Client: One leucine on this target catches my eye first. It sits on an exposed edge strand, and the starting binder touches it from both a strand and a helix. The target is a BsuBI/PstI family type II restriction endonuclease from Nostocaceae, possibly just one domain of it, and the binder is a 63-residue miniprotein. Here are both sequences.
Target: MIEGELKTFSPGGQNVLIEKIINEFAQRFTPEGRLIYIGDTDEKFAHFNELALQDLGVTVDSHGKMPDVIIHYLKNNWLVLIEAVTSHGPINPKRKKELQSLFAEIKIPLVMVTAFLSRKAMVEYLADIAWETDVWIAEDATHLIHFNGEYLLQTYKL
Starting binder: MIRITLIKFKNSDGKPFYLVTVWREENGKLQELYQEKLKDPPPGLSDEEIIEYASEKFAKKFL

Co-folded model of the target and the binder:
């Protein structure tokens, strides 16, 4: 027996950026990764999110705020936690700690990404972005901006 | 039992796509079998017809 359901992810606002994350970021940086959580202002995807989290054995504190998108990158066994910033702040040091606490019982390494539609949007939050996180700009979809304080000087491969 | 979930994304660029997830349910436990993007279904299908199309293409082989 096959039971099927379909839900529509509504366009507009923050959801434009979330669609670009799933359609463009995921294909480039987490190829064959699995979408396990998608944020929804109307909670339309609560059932999908519940199923995907249950399959991973993930229990998430209902009082904690989930990131907008979670991708399980199977090749590296990473949980990629993504905030889609349109009118809220990026992954700052406080949010980074909140996400670490929210997933503290999972033994899968966490990768944290803040996504923006444009560099102009990112610049408004530049001072707030936590070290040891990545930034993805949807209009420049092929590159990541690394906020990594460990690597001070090296060549770029040509 | 086999479950299939579809998420339809409607983009301002105008071309929809669907994320298809196939699950096996046994003894109250769900296991994801796989997840795949469906971009080019036959045109003109209703939501129910898309579910049936995806079930045939991605899920029936697990029955």
That leucine is Leu6 of the target. How does the binder hold it, and how far can I trust the picture?

Consultant: Everything here, structures and outcomes alike, is computed by a structure prediction model; no experiment has tested it. In the model, the binder's first strand pairs with the target's edge strand, residues 2 to 9, through backbone hydrogen bonds. Binder Leu6, Tyr18, Asp47, Ile50 and Ile51 all touch target Leu6. Further along, binder Phe9 and Phe17 meet a target helix at Glu19, Ile22 and Asn23, while Trp23 lies against Phe48 and Leu51. This starting design is our first baseline.

Client: Start with binder Leu6, mid-strand and facing its namesake on the target. What does Leu6Gln do?

Consultant: The modelled interaction gets weaker, so the baseline stays. Leucine pairs its backbone with target Glu5 and Lys7 and rests its side chain on target Leu6. With glutamine, the prediction settles on no reliable placement, leaving no new contacts to read. My inference is that a long polar side chain suits a leucine neighbour poorly.

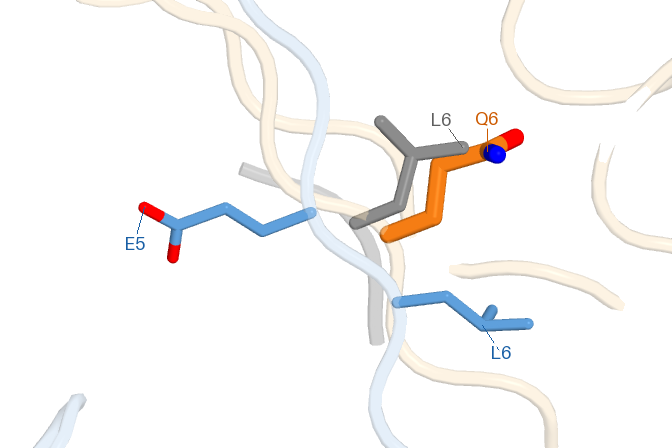
Leu6Gln beside target Glu5 and Leu6, with the old side chain in gray, the new one in orange and the target's residues in blue. Dashes in these pictures mark polar contacts in a single prediction; the description keeps to bonds found in a majority of the models.

Client: Now a charged residue at the same place, plus a change on the helix: Leu6Arg + Asp47Asn. Asp47 also touches target Leu6.

Consultant: Much weaker in the model, and the baseline is unchanged. Again the binder has no dependable position, so neither new side chain can be assigned contacts. Arginine is long and charged, which probably fits badly against Leu6, but the two substitutions came together and their shares can't be separated.

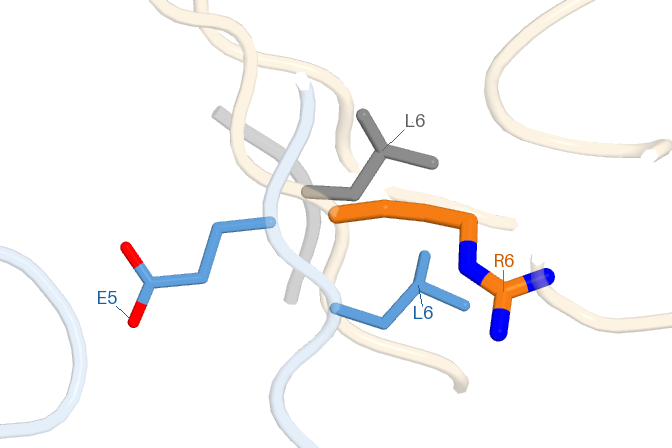
Leu6Arg beside target Glu5 and Leu6.

Client: Next, four at once: Ile4Asn + Thr5Asn on the first strand, Phe17Trp on the second, and Lys39Tyr in the loop after the third.

Consultant: The modelled interaction gets much stronger, and all four substitutions go into the new baseline. Asn4 keeps the backbone pairing with target Glu3 and Glu5 but gives up isoleucine's contact with Ile2. Asn5 only grazes Glu5, where threonine had rested. Phe17 touched Glu19 and Asn23; Trp17 touches both, adds Ile22 and hydrogen-bonds to Glu19. Tyr39 gains a hydrogen bond to Asn23, which lysine had merely skimmed. Tryptophan's large ring with a polar group plausibly suits this mixed helix surface, though this variant alone can't say which substitution matters.

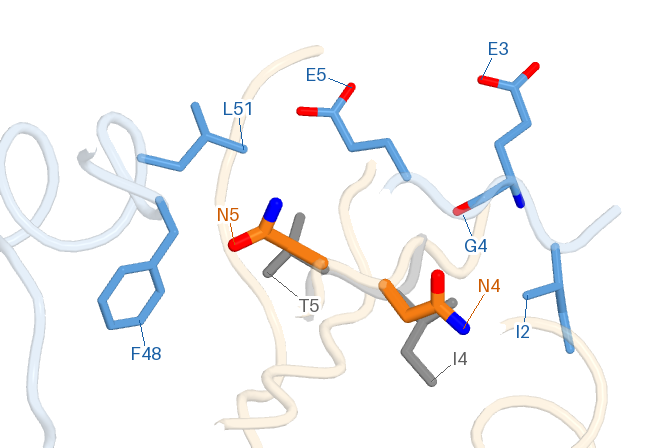
Ile4Asn and Thr5Asn near target Ile2, Glu3, Gly4, Glu5, Phe48 and Leu51.

Client: From that baseline, consider Asn4His + Leu19Met + Glu25Asp + Leu33Ala. Residue 4 is on the strand paired with the target; the others are on strands two and three.

Consultant: This variant is predicted to bind more weakly, so it is set aside. Oddly, His4 gains contacts: it keeps the backbone pairing, touches Ile2, Glu3 and Gly4, and its side chain hydrogen-bonds to the backbone of Glu3. Met19 still meets Leu35, Asp25 still meets Leu51, and Ala33 still meets Arg34. Elsewhere, Tyr18 loses Leu6 and Ile51 loses Gly4. The contacts don't clearly explain the drop, and no single substitution can be blamed.

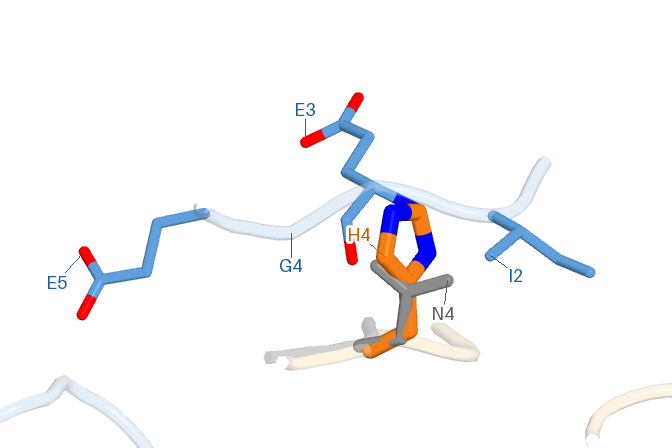
Asn4His near target Ile2, Glu3, Gly4 and Glu5.

Client: Back to binder Leu6, with something small this time: Leu6Thr, alone.

Consultant: No real change in the modelled interaction, and the baseline is kept. Thr6 holds the same backbone pairing with Glu5 and Lys7 and still rests on target Leu6. Nearby, Asn4 swaps a backbone bond with Glu5 for a side-chain bond to the backbone of Glu3. Threonine is partly polar, but it is compact and carries a methyl group, which may be why it is tolerated here.

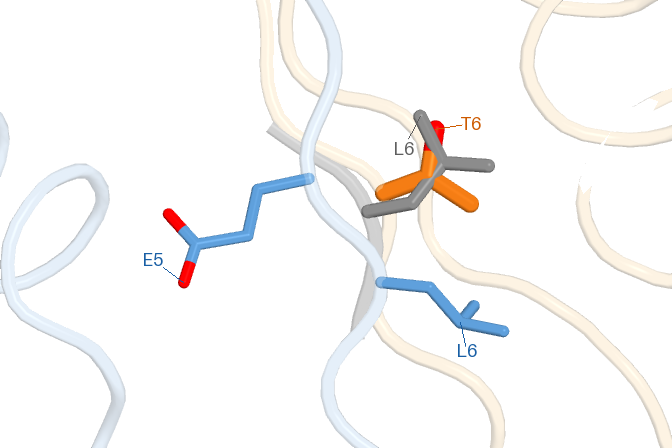
Leu6Thr beside target Glu5 and Leu6.

Client: At the far end of that strand, Phe9 touches target Phe9, Glu19 and Ile22. What about Phe9Val, combined with Asp47Ser on the helix?

Consultant: The modelled interaction holds level, so neither substitution is adopted. Val9 loses Phe9 and Glu19 but keeps Ile22 and picks up Asn23. Ser47 only grazes Leu6, where aspartate had rested. Trp17 shifts its hydrogen bond from Glu19 to Asn23, and Lys37 gains one to Gln27. Valine is smaller but still nonpolar, a reasonable match for Ile22.

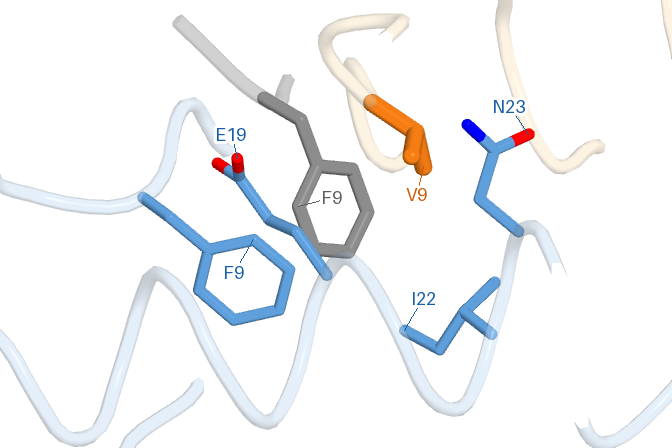
Phe9Val near target Phe9, Glu19, Ile22 and Asn23.

Client: Now Asn4Ile + Asn11Asp. The first restores the original isoleucine on the paired strand; the second puts a negative charge near the strand's end.

Consultant: Stronger in the model, and both substitutions are carried forward. Ile4 keeps the backbone pairing with Glu3 and Glu5 and regains contact with Ile2, a sensible nonpolar match. Asp11 makes only glancing contact with Glu19 and Asn23, so its contribution is unclear. The two came together, and the gain can't be divided between them.

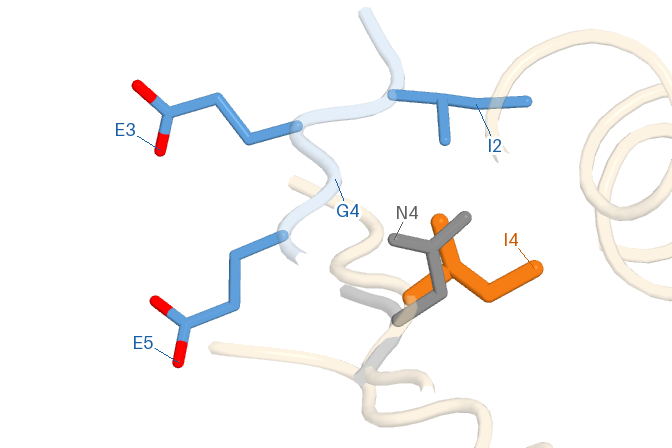
Asn4Ile near target Ile2, Glu3, Gly4 and Glu5.

Client: Two neighbours on strand two next: Tyr18Glu + Leu19Ile. In the baseline, Tyr18 touches target Leu6 and Leu19 touches Leu35.

Consultant: The prediction turns much weaker, and the baseline stands. Glu18 has no steady contact with the target, so the tyrosine's hold on Leu6 is gone. Ile19 leaves Leu35 and touches Ile22 instead, and Gln35 loses its packing on Arg34. A charged side chain is a poor replacement for an aromatic ring beside leucine, though the pair leaves open how much each substitution costs.

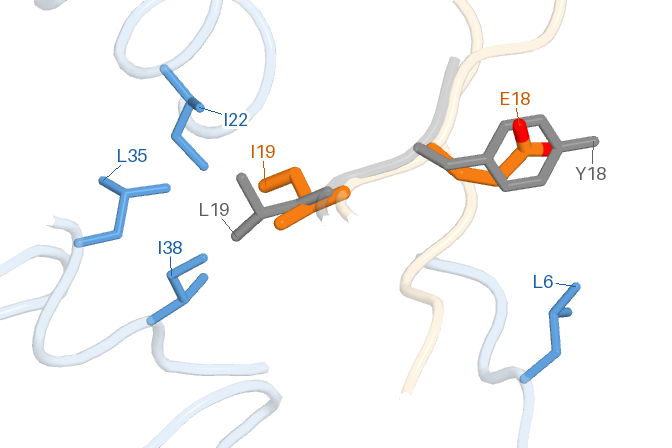
Leu19Ile and Tyr18Glu near target Leu6, Ile22, Leu35 and Ile38.

Client: Arg3 forms a salt bridge with target Glu3. Suppose that goes: Arg3Tyr, together with Lys60Val on the last helix.

Consultant: The modelled strength stays about where it was, and the baseline keeps both original residues. Tyr3 gives up the salt bridge but rests against Glu3 and Lys44. Val60 grazes Ile2 just as lysine did. Tyrosine's broad surface may make up for the lost charge pairing, though a pair of substitutions could also hide opposing effects.

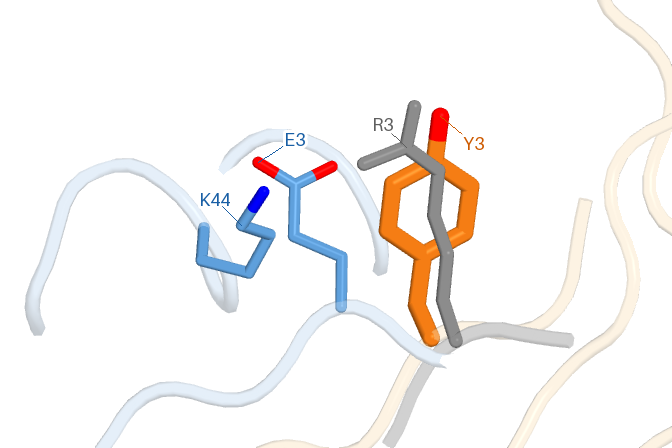
Arg3Tyr near target Glu3 and Lys44.

Client: Consider Asn5Thr + Trp17Phe. Each returns a residue of the starting design, one on strand one and one on strand two.

Consultant: Much weaker in the model, and rejected. Asn5 had hydrogen-bonded to target Glu5; Thr5 rests on Phe45 and Phe48 instead. Trp17 had bonded to Glu19 and touched Glu19, Ile22 and Asn23; Phe17 keeps only Asn23. Backbone pairing also thins out, at Ile2 with Glu3 and at Lys8 with Phe9. Phenylalanine lacks tryptophan's polar group and some of its surface, a likely part of the loss, but this variant doesn't separate the two changes.

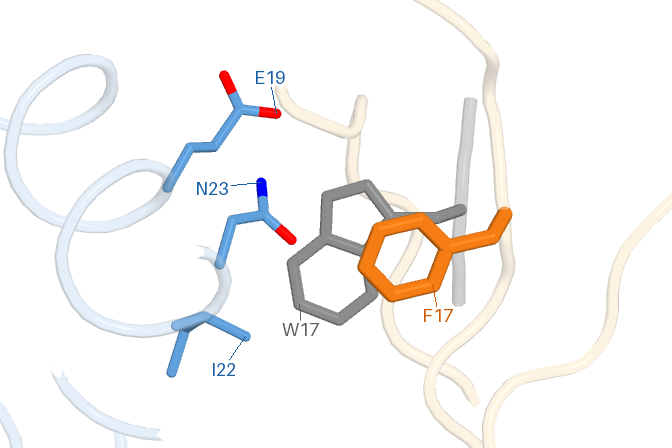
Trp17Phe near target Glu19, Ile22 and Asn23.

Client: Then separate them: Asn5Thr alone, leaving Trp17 in place.

Consultant: The modelled interaction weakens, though less severely than with the pair, and Asn5 remains. Thr5 touches target Glu5 but no longer hydrogen-bonds to it; Trp23 gains contact with Phe48. This isolates a cost for losing asparagine, probably tied to that polar contact with Glu5. The steeper fall of the pair suggests that Trp17Phe does harm as well.

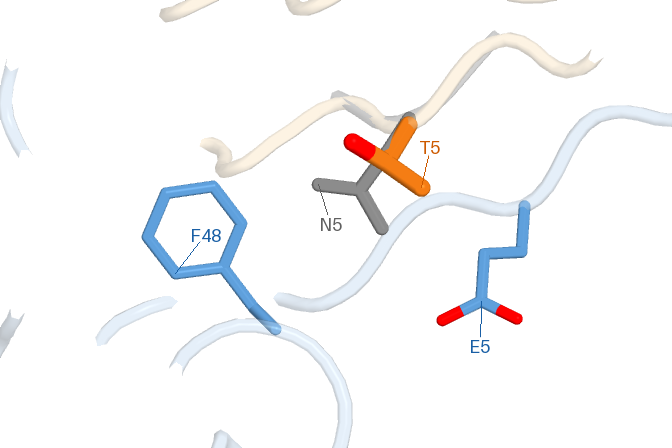
Asn5Thr near target Glu5 and Phe48.

Client: Over to strand three. Gln31 just brushes target Asp55. What does Gln31Arg do on its own?

Consultant: It makes the modelled interaction stronger, and Arg31 joins the baseline. Where glutamine had only a marginal contact with Asp55, arginine lies against Leu51. The likeliest reason is reach: the longer side chain can lay its carbon-rich stem on the leucine. As a single substitution, it earns the credit itself.

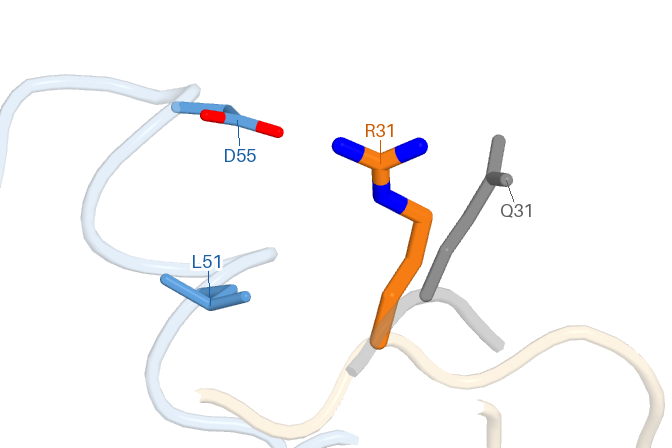
Gln31Arg near target Leu51 and Asp55.

Client: Now the helix over the target's edge strand: Asp47Val + Ile51Asp. Asp47 touches Leu6, and Ile51 covers Gly4, Glu5 and Leu6.

Consultant: The model has this one much weaker, so the baseline is unchanged. Val47 still meets Leu6, but Asp51 keeps only Gly4. Swapping a nonpolar residue for a charged one beside Leu6 probably hurts, and position 51 shows the clearer loss of contact. Still, the two were changed together, so that remains an inference.

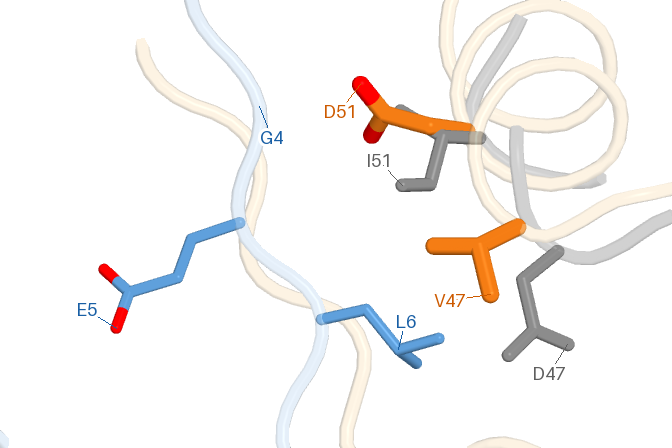
Ile51Asp and Asp47Val near target Gly4, Glu5 and Leu6.

Client: A broader set: Phe9Glu + Asp11Leu on strand one, Leu19Phe on strand two, and Glu32Asp on strand three, where Glu32 touches target Asn49.

Consultant: Much weaker again, and none of the four is kept. The baseline's Phe9 touches Phe9, Glu19 and Ile22, and its Leu19 meets Leu35; in the variant, no placement is reliable enough to read contacts from. Glu9 would bring a negative charge towards target Glu19, a plausible problem, but four simultaneous substitutions can't be disentangled.

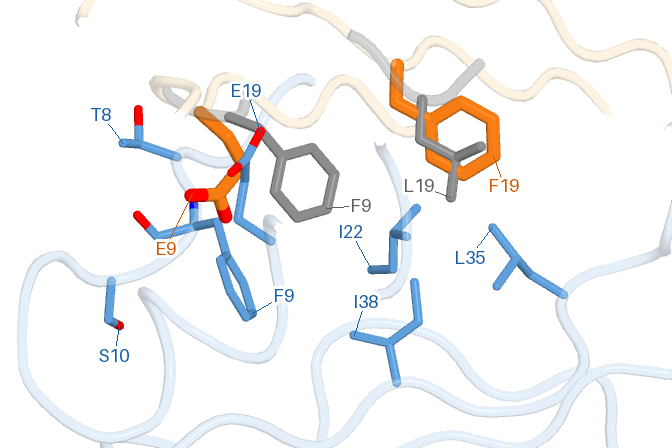
Phe9Glu and Leu19Phe, with the variant laid onto the earlier design's pose, near target Thr8, Phe9, Ser10, Glu19, Ile22, Leu35 and Ile38.

Client: Back to Trp17 with another aromatic: Trp17Tyr, plus Asp11Asn.

Consultant: The modelled interaction becomes much weaker, and the baseline stays. Tyr17 can still hydrogen-bond, but to Asn23, and it touches only that residue; Glu19 and Ile22 are lost. Asn11 barely reaches Asn23. Trp23 also lets go of His47 and Asn49. Tyrosine's smaller ring may not cover the patch tryptophan does, with the caveat that residue 11 changed too.

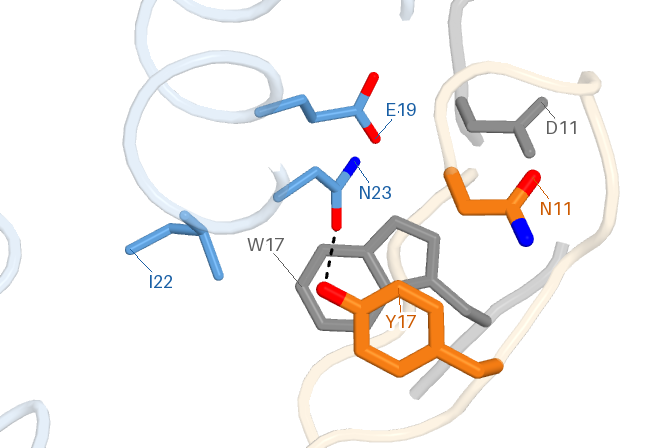
Trp17Tyr and Asp11Asn near target Glu19, Ile22 and Asn23.

Client: The same tyrosine in other company: Ser12Asp + Trp17Tyr + Leu30Ile + Tyr39Gln. Tyr39 hydrogen-bonds to Asn23 and Gln27 in the baseline.

Consultant: Also much weaker in the model, and not adopted. Tyr17 is again limited to Asn23, and Gln39 makes no steady contact at all. Asp12 sits near target Glu24, an unfavourable pairing of like charges. Ile30 actually gains, touching Phe48, Leu51 and Ala52, with a backbone hydrogen bond to Asp55, yet that doesn't rescue the variant. The individual costs can't be told apart.

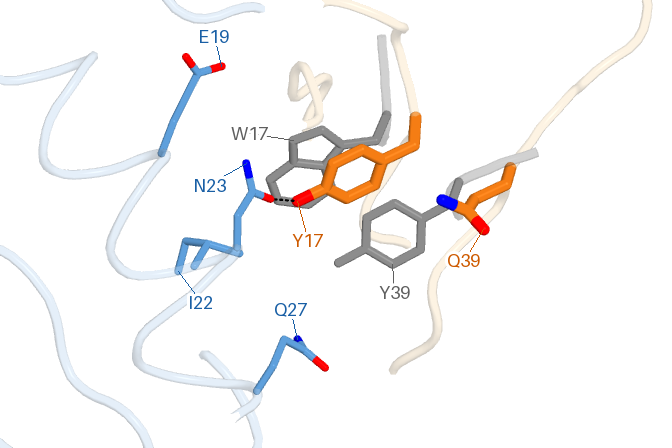
Trp17Tyr and Tyr39Gln near target Glu19, Ile22, Asn23 and Gln27.

Client: Glu32Ser + Leu63Lys next. Glu32 touches Asn49 from strand three; Leu63, the last residue, touches Ile2.

Consultant: This variant is predicted to be much weaker, so both original residues stay. Ser32 trades Asn49 for Arg34, hydrogen-bonding to it through both backbone and side chain. Lys63 has no steady contact, so leucine's touch on Ile2 disappears. A charged tail is a poor match for isoleucine, but whether that accounts for so large a drop is unclear, given the paired change.

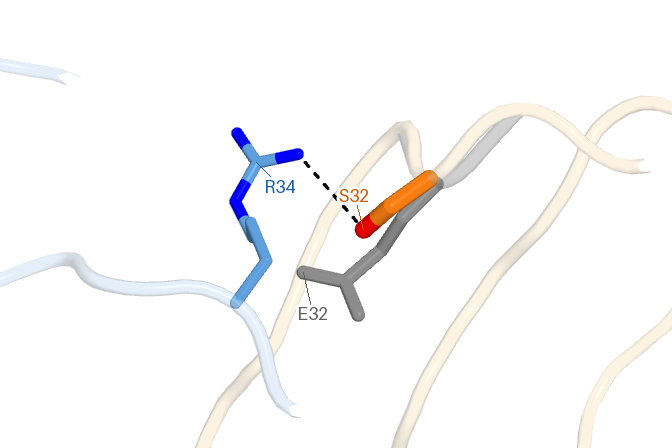
Glu32Ser near target Arg34, with the old binder laid onto the new pose.

Client: One clean question about position 17: Trp17Val, nothing else.

Consultant: Much weaker in the model, and tryptophan stays. Val17 makes no steady contact, so the hydrogen bond to Glu19 and the packing on Glu19, Ile22 and Asn23 all go. Tyr39 loses its bond to Asn23 as well. Valine is probably too small, and it has no polar group to offer. With nothing else changed, the loss belongs to this substitution.

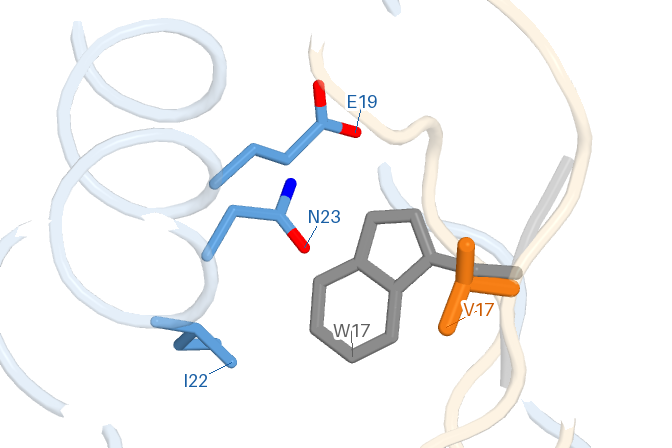
Trp17Val near target Glu19, Ile22 and Asn23.

Client: And the end of strand three with its loop: Lys37Gln + Tyr39Lys. Lys37 hydrogen-bonds to the backbone of Ile22 and rests on it.

Consultant: The modelled interaction is essentially unchanged, so the baseline keeps Lys37 and Tyr39. Gln37 retains the hydrogen bond to Ile22's backbone but not the packing. Lys39 loses Gln27 yet still hydrogen-bonds to Asn23, at both side chain and backbone. Keeping those polar links may be enough to hold the level.

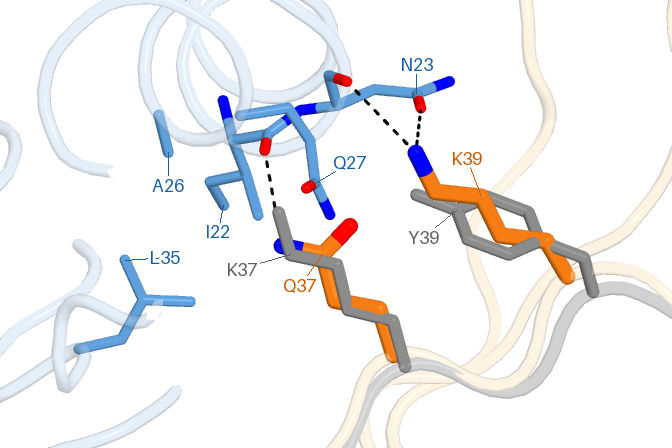
Lys37Gln and Tyr39Lys near target Ile22, Asn23, Ala26, Gln27 and Leu35.

Client: So which design comes out best overall?

Consultant: The baseline that gained Gln31Arg. Against the starting design it carries Thr5Asn + Asn11Asp + Phe17Trp + Gln31Arg + Lys39Tyr, with isoleucine back at position 4, and its modelled interaction is much stronger.
Final binder: MIRINLIKFKDSDGKPWYLVTVWREENGKLRELYQEKLYDPPPGLSDEEIIEYASEKFAKKFL

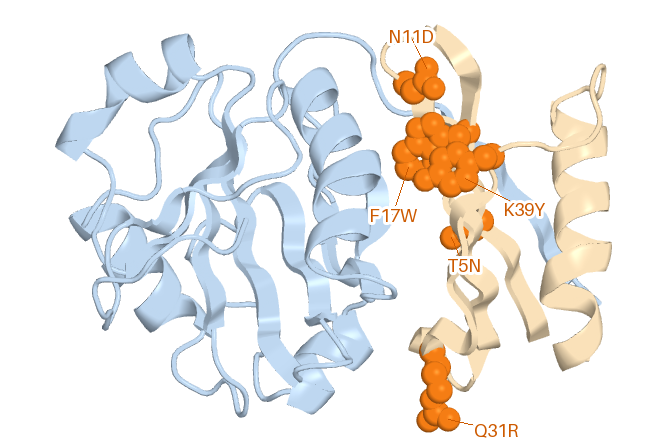
The whole final complex, target in pale blue and binder in pale orange, with the side chains that differ from the start as orange spheres.

Client: What does this target want from a binder, then?

Consultant: The predictions favor a strand that pairs with the target's edge strand, backed by a nonpolar helix face. Beside target Leu6, keep binder position 6 nonpolar or compact: leucine and threonine serve equally, while glutamine is worse. Isoleucine at 51 and tyrosine at 18 look worth keeping, since acidic replacements appeared only in much weaker variants, though always with a partner. Near Ile2, isoleucine at 4 is a fair choice, with its share of the gain unproven.

The firmest lesson is position 17. Facing Glu19, Ile22 and Asn23, it calls for tryptophan, large and partly polar; valine alone fails badly, and phenylalanine and tyrosine occur only in much weaker combinations. Asparagine beats threonine at 5, opposite Glu5, and arginine beats glutamine at 31, against Leu51.

Some places are forgiving. Position 9 accepts valine, position 3 accepts tyrosine, and 37 and 39 accept other polar residues that keep their hydrogen bonds to the helix, each judged with a second change present. Avoid charges against the nonpolar patches and extra negative charge near Glu19 and Glu24. And don't simply count contacts: the histidine variant at position 4 gained some there and was still predicted to be weaker.